The target is a lipocalin-like protein from Bacteroidota, with this sequence: MNRIYLISLIILLNISCNGFGPVDMSIETENFKISQDELLGKWKMDSFSYKYLSSFKNDSIIIEFKNDSTFILNTSSKLFDNKIDNTTVKGTWKIESFKREKSIILNFKDNISKELQIYKNDKDFQLWHFLSDPDSGERIRFLR

Its site is a patch of strands and neighboring loops, and the binder is a 112-residue nanobody that starts as: EVQLVESGGGLVQAGGSLRLSCVASGIILKDDILAWYRQPPGNERDWVATIFGDVKSYADSVKGRFTVSRDNAKNTLYLQMNSLEPEDTATYYCWDHSNEIWGQGTLVTVSS

Computed backbone of the complex, before any changes:
Amino acid sequence: MNRIYLISLIILLNISCNGFGPVDMSIETENFKISQDELLGKWKMDSFSYKYLSSFKNDSIIIEFKNDSTFILNTSSKLFDNKIDNTTVKGTWKIESFKREKSIILNFKDNISKELQIYKNDKDFQLWHFLSDPDSGERIRFLR
Amino acid sequence: EVQLVESGGGLVQAGGSLRLSCVASGIILKDDILAWYRQPPGNERDWVATIFGDVKSYADSVKGRFTVSRDNAKNTLYLQMNSLEPEDTATYYCWDHSNEIWGQGTLVTVSS
């Protein structure tokens, strides 16, 4: 039930120890409703995320969710292994719930599957993927 | 020439079943993101179902009644439609997202 709040607390402690800023305590991690329609459209990776990527260019990284259960991402699935490249890929997406937590499951070619955790910040949603142990705070974030 | 050709449409009474086929030539479907759409008379084209590898997704209006599948040996996409309702009346199109190719459509009419 409070696993994500514990993760957020652990991230806050690690950020403080490593000089990172505090975690936004208004982020809701569970017990919210979300429909597929609320996720449709373009989501942009923010500047915070670039701290943890092994490659970098000023081009925006965008994922677009469509109402036919497809997505377009202007880099490969290696993004989820901290690497940006010059590809554009398509796949399918769906919302999955596990113990009150909600995620987007991204299905890529060759049976590759990746997860974006859904977090609520007041009236908006954020999409996160932790690149390593959540305690490290290393993550990519898609906002709109 | 690359083509997608739908077949299996027709007139059916409410509660009945139909199986639509979409045969591809000039391309191979097995690794593509494939979908069925439908366009009811006088309306916009609506998404019905998507298949990618073993993963299938459906519009809420057809869940539990329609099943999308693919036969790689025949290079054919299928839509099994059960428990048909008059609201399912539409021209059905197959769509290959990967190659961005539409079929010509097949008309399904469900009478009450």

Numbering runs sequentially along each chain, not by an antibody scheme. The target site comprises strand residues S69, T70, K90 to K94 and N107 to K109, with loop residues N67, D68, D110 and N111. Every structure and outcome here is computed by a predictive model, and none is measured.

At the start, the binder's I33 in CDR1 rests against target K90 and G91. In CDR2, F52 covers target G91, T92 and N107 to K109, while V55 meets target N107. Binder T50 and the framework residues Y37 and W47 hydrogen bond to target D68. In CDR3, H97 touches target T70 and makes a backbone hydrogen bond to target K90, which also forms a salt bridge with binder E100. All substitutions are in the binder, and each variant is built on and compared with the best design so far.

If you make F52->Y + V55->T, predicted binding stays about level. Tyrosine keeps most of the ring's packing and adds a hydrogen bond to the backbone of target K109. However, T55 only grazes target N107, and binder W47 loses its bond to target D68. Gains and losses may cancel, and the starting design stays.

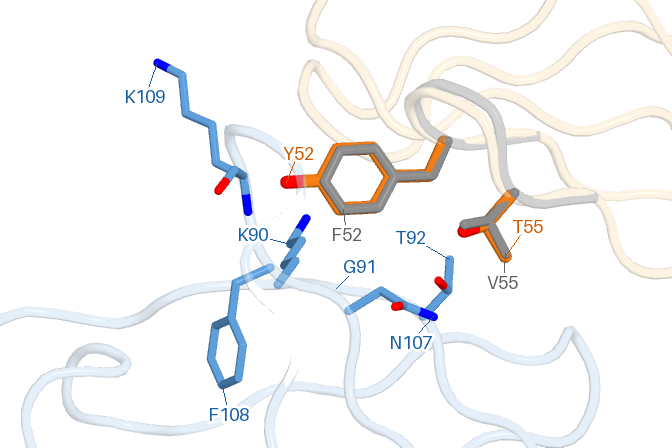
F52->Y + V55->T is shown near target T92, N107 and K109, with old side chains gray, new ones orange and target residues blue. Only one of the repeated predictions is pictured each time, with dashes for its possible hydrogen bonds; some don't hold up in repeat predictions, and the text doesn't count them.

The binder is changed by T50->K + F52->S + H97->N, and the predicted outcome is a steep decline. The variant has no reliable placement on the target, so its contacts cannot be read. The old residues touched target D68, the G91 patch and T70 respectively, and no single substitution can be blamed.

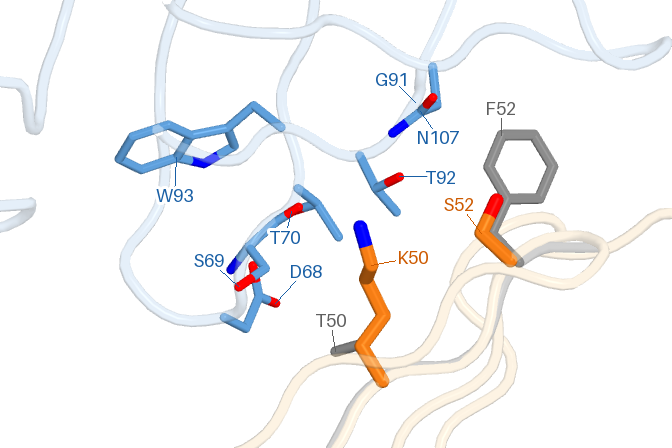
F52->S + T50->K is overlaid on the earlier pose, near target D68, T92 and N107.

Predicted binding after T50->S is weaker. Serine keeps the hydrogen bond to the backbone of target D68 and adds one to target S69, so the contacts do not explain the loss. Threonine's extra methyl group may fill space or steady the side chain.

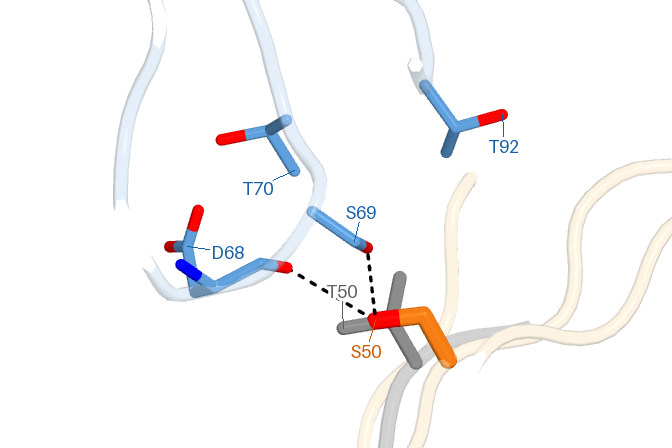
T50->S is shown with target D68, S69, T70 and T92.

When S57->D + E100->P is modeled, the complex is destabilized. D57 sits against target S69, which serine only brushed, but proline gives up the salt bridge to target K90 and makes no lasting contact. The missing charge pair is a plausible cause, though the two substitutions are not separated.

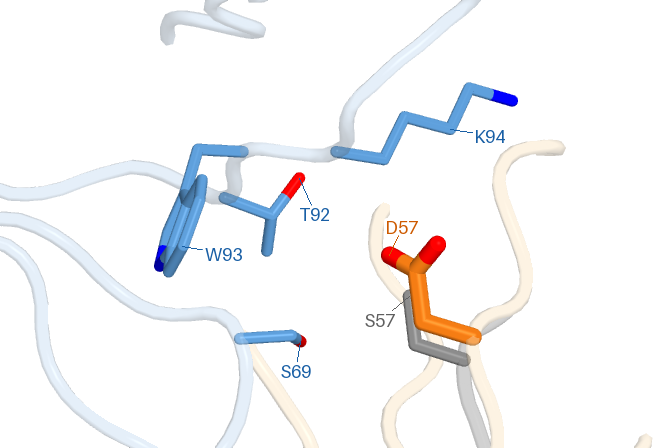
S57->D is shown with target S69, T92, W93 and K94.

If you make D31->R + F52->Q + V55->I, predicted binding goes down sharply, and the model cannot settle on a pose. D31 had only skimmed target K109, whereas F52 and V55 both packed against the site. Trading a broad nonpolar ring for a flexible amide may be costly, but the other substitutions could contribute.

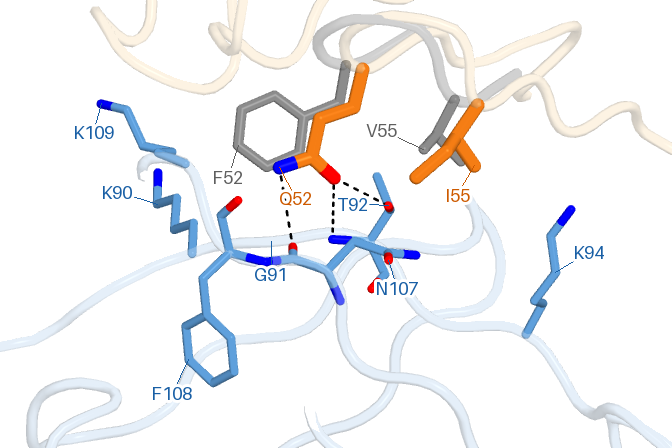
F52->Q + V55->I appears beside target G91, T92, N107 and F108.

The next change is F52->G alone, and the outcome for predicted binding is a decline. Without a side chain, the broad packing shrinks to a faint touch on target T92, which suggests that bulk matters here. Binder W47 also loses its bond to target D68, and binder D31 comes near the like charge of target D110.

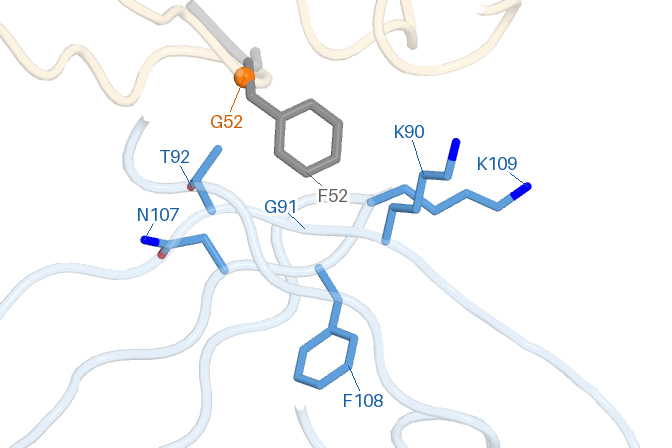
F52->G is shown with target K90 to T92 and N107 to K109.

Binding after I33->L is predicted to be stronger. Leucine keeps the packing against target K90 and G91 and also reaches target T70. It is the same size as isoleucine but branches farther from the backbone, which may fit this surface better. The gain comes even though binder W47 loses its bond to target D68 and binder D31 nears target D110. L33 is carried forward.

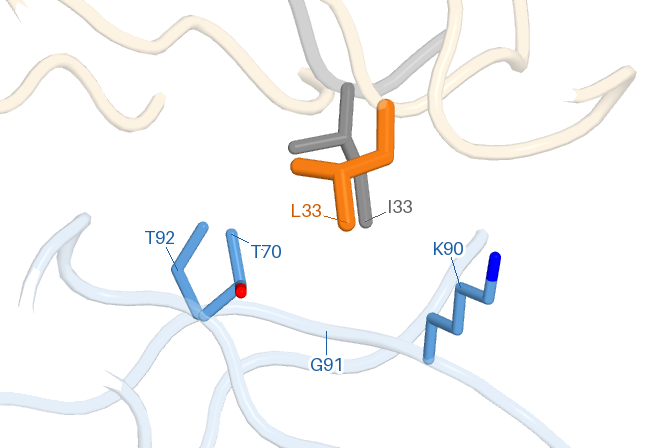
I33->L is shown with target T70, K90, G91 and T92.

When F52->L + V55->A is modeled, the complex is greatly destabilized, leaving no trustworthy pose. Both side chains shrink, one over the target's G91 and F108 patch and the other at target N107. Together they may remove too much packing, but this says little about either alone.

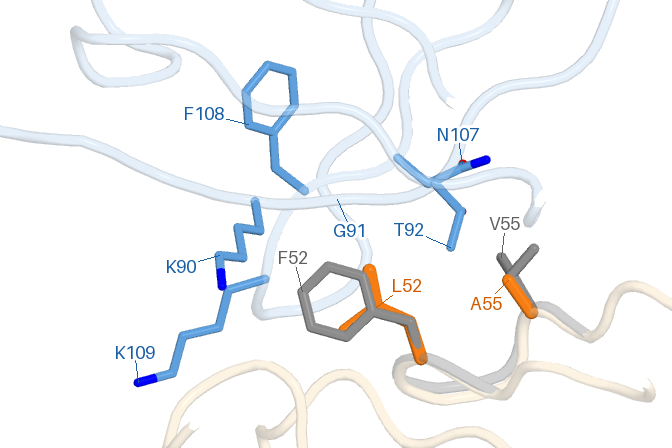
F52->L + V55->A is overlaid on the earlier pose, near target G91, N107 and F108.

If you make F52->L + S57->H + H97->F, predicted binding goes up. Leucine covers the same target residues as the ring it replaces, so position 52 need not be aromatic in this setting. H57 reaches much farther than serine, lying against target S69, T92 and K94 and hydrogen bonding to T92. F97 trades a hydrogen bond to target D68 for packing, while keeping the contact with target T70 and the backbone bond to target K90. At target K109, binder D32 gains a salt bridge as binder D31 loses its packing. The credit cannot be divided, and all three substitutions are kept.

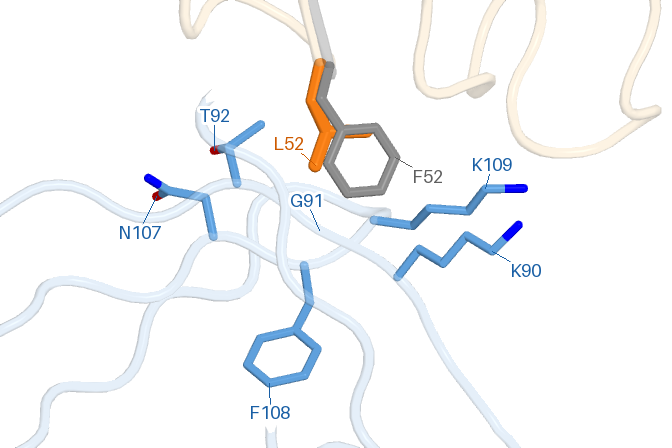
F52->L is shown with target G91, T92, F108 and K109.

The binder next receives E100->Y, and the predicted result is a decline. Tyrosine touches target K90 and hydrogen bonds to it, but cannot form glutamate's salt bridge. The bridge from binder D32 to target K109 also disappears. This lysine seems to prefer a charged partner to a neutral one.

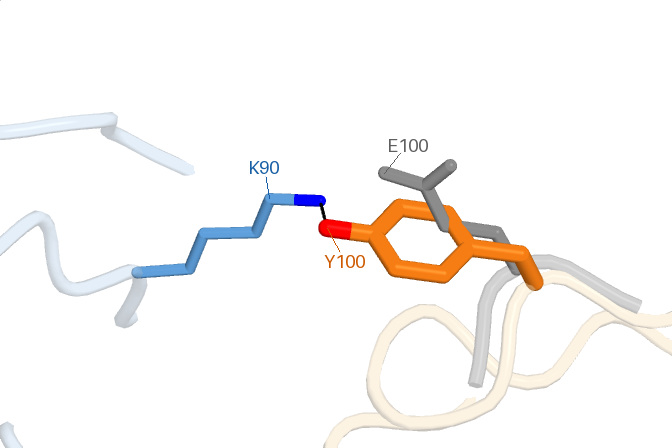
E100->Y is shown with target K90.

Predicted binding after D31->T + L33->E is far weaker, with no dependable pose. Removing the acid near target D110 might be expected to relieve repulsion. However, E33 puts a charge where leucine lay against target T70, K90 and G91, and the cost of stripping water from it may outweigh any relief.

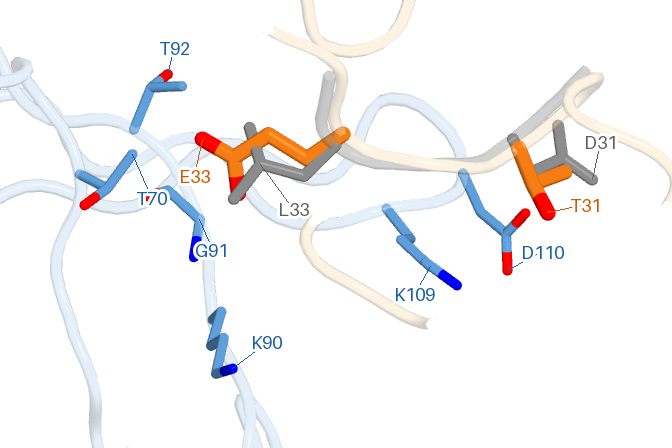
L33->E + D31->T is overlaid on the earlier pose, near target T70, K90 and D110.

When G53->D + S98->D is modeled, the complex is stabilized. Glycine had no consistent contact, whereas D53 hydrogen bonds to the backbone of target D110 and N111 and rests against N111. D98 turns a glancing contact with target K109 into a salt bridge, while binder D32 loses its own bridge to that lysine. Either aspartate, or both, may supply the gain, and both join the best design so far.

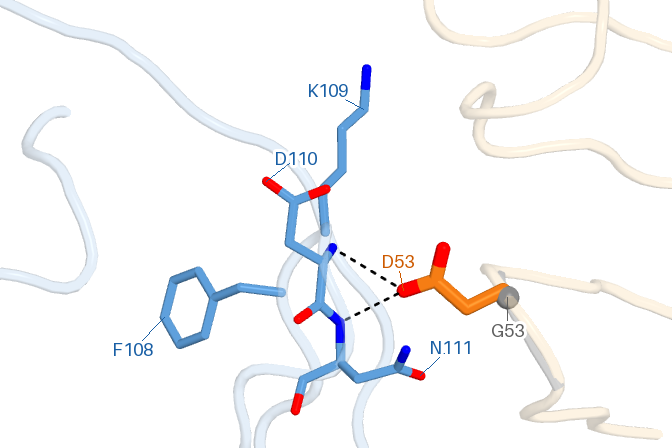
G53->D is shown with target F108, K109, D110 and N111.

If you make T50->I + L52->F + E100->D, predicted binding falls steeply and the placement becomes uncertain. T50 had bonded to the backbone of target D68, and isoleucine lacks its hydroxyl. Aspartate keeps the charge that paired with target K90 but has less reach. Phenylalanine served at position 52 earlier, which casts suspicion on the other two, although its surroundings have since changed.

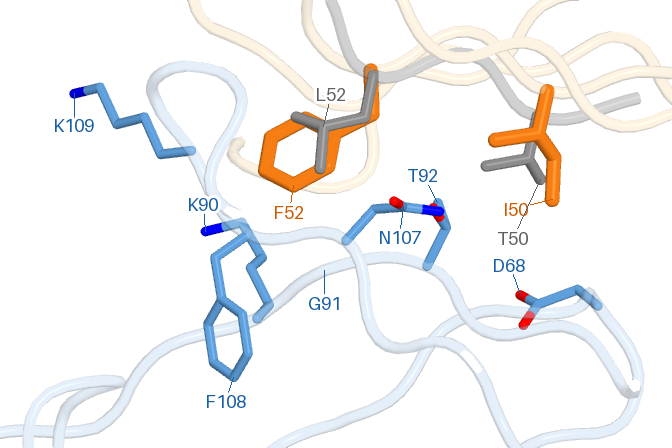
L52->F + T50->I appears beside target D68, G91, T92 and F108.

The change L33->S + V55->Y brings a large decline in predicted binding, and no clear pose emerges. Serine offers little of the nonpolar surface that leucine laid against target T70, K90 and G91. Tyrosine may be too bulky for valine's place at target N107. Either could be responsible.

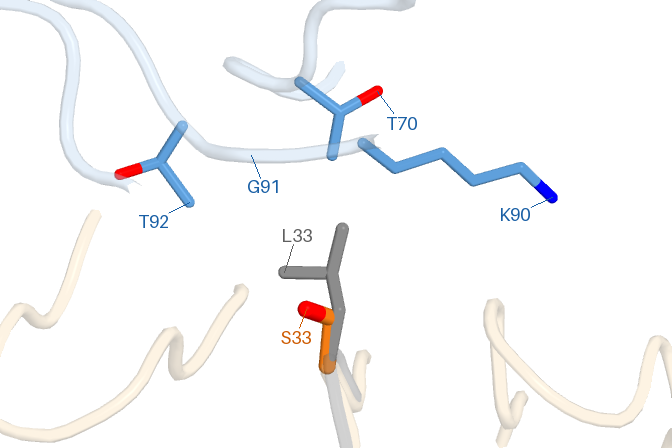
L33->S is overlaid on the earlier pose, near target T70, K90, G91 and T92.

Binding after H57->S + F97->H + N99->R is predicted to be weaker. Serine gives up the contacts with target T92 and K94. H97 recovers its hydrogen bond to target D68, but binder W47 loses its own, which had re-formed in the best design so far. Position 99 makes no stable contact either way. This suggests that H57, F97 or both are useful, though an effect of the arginine cannot be excluded.

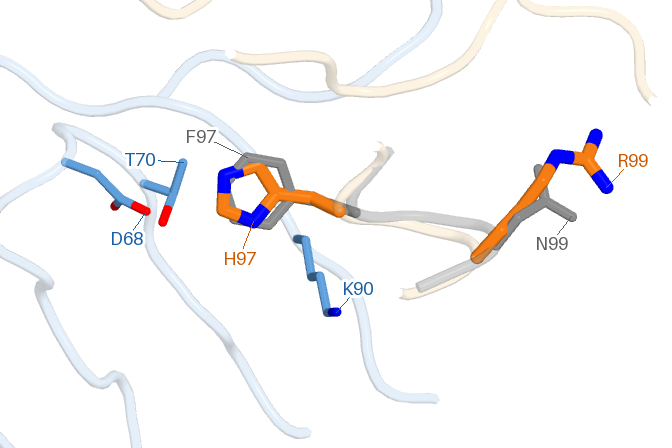
F97->H + N99->R is shown with target D68, T70 and K90.

When D32->E is modeled, the complex is essentially unaffected. Both acids only brush target K109, which is already paired with binder D98, so the added length appears to offer nothing. D32 stays.

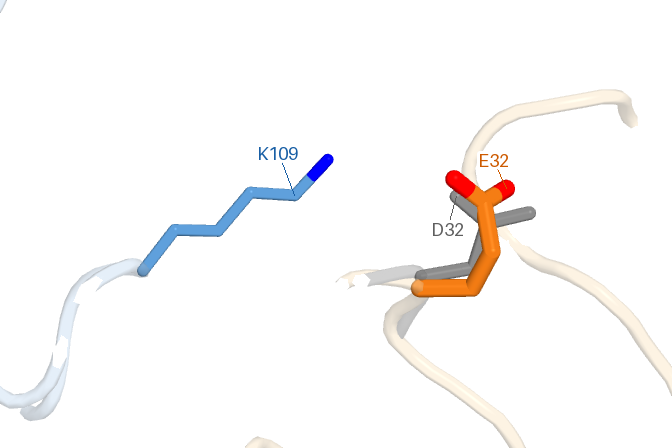
D32->E is shown with target K109.

If you make L33->D + V55->T, predicted binding drops a long way, and the binder cannot be placed with confidence. T55, beside target N107, was tolerated earlier alongside Y52. The likelier cause is therefore the short, charged aspartate replacing leucine against target T70, K90 and G91.

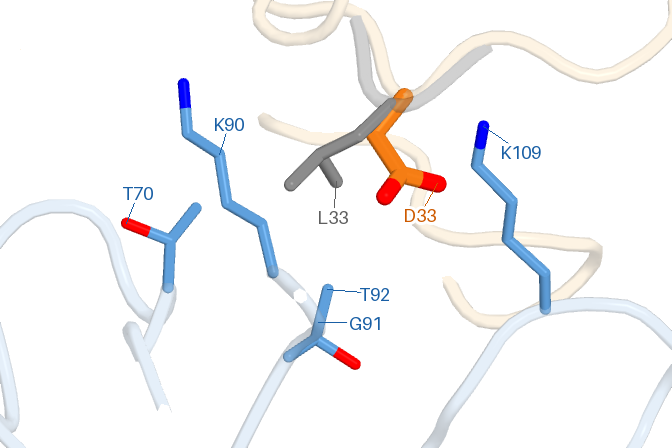
L33->D is overlaid on the earlier pose, near target T70, K90, G91 and K109.

The overall best design carries I33->L + F52->L + G53->D + S57->H + H97->F + S98->D. It is predicted to bind far better than the start, and its interface is modeled with confidence.

Its sequence is: EVQLVESGGGLVQAGGSLRLSCVASGIILKDDLLAWYRQPPGNERDWVATILDDVKHYADSVKGRFTVSRDNAKNTLYLQMNSLEPEDTATYYCWDFDNEIWGQGTLVTVSS

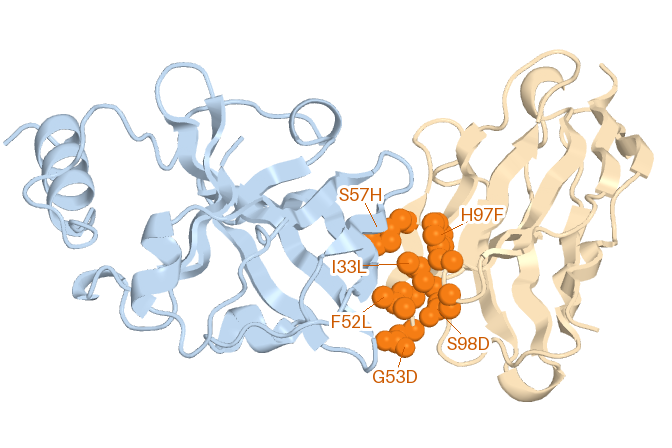
The whole final complex shows the target in pale blue and the binder in pale orange, with side chains that differ from the start as orange spheres.

The predictions favor a binder that lays nonpolar side chains across the target's strands and surrounds them with polar partners. Leucine does better than isoleucine at binder position 33, against target T70, K90 and G91. Position 52 calls for hydrophobic bulk over target G91, T92 and F108, which leucine or an aromatic ring can supply, depending on the accompanying residues. Binder V55 covers target N107, while H57 and F97, favored as part of a group, extend the contact to target K94 and D68 respectively.

Around that packing, the predictions favor acids facing the target's lysines, with binder E100 at target K90 and binder D98 at target K109. D53, introduced together with D98, engages the backbone of the target's D110 and N111 loop. Threonine is preferred to serine at binder position 50, where it joins Y37 and W47 in hydrogen bonding to target D68.

The predictions argue against removing the side chain at position 52 or the charge at position 100. They also caution against serine or acids at 33 and serine or glutamine at 52, although those appear only in combinations. A nearby lysine is not reason enough to replace a packing residue with an acid, and an added hydrogen bond does not by itself mean stronger predicted binding.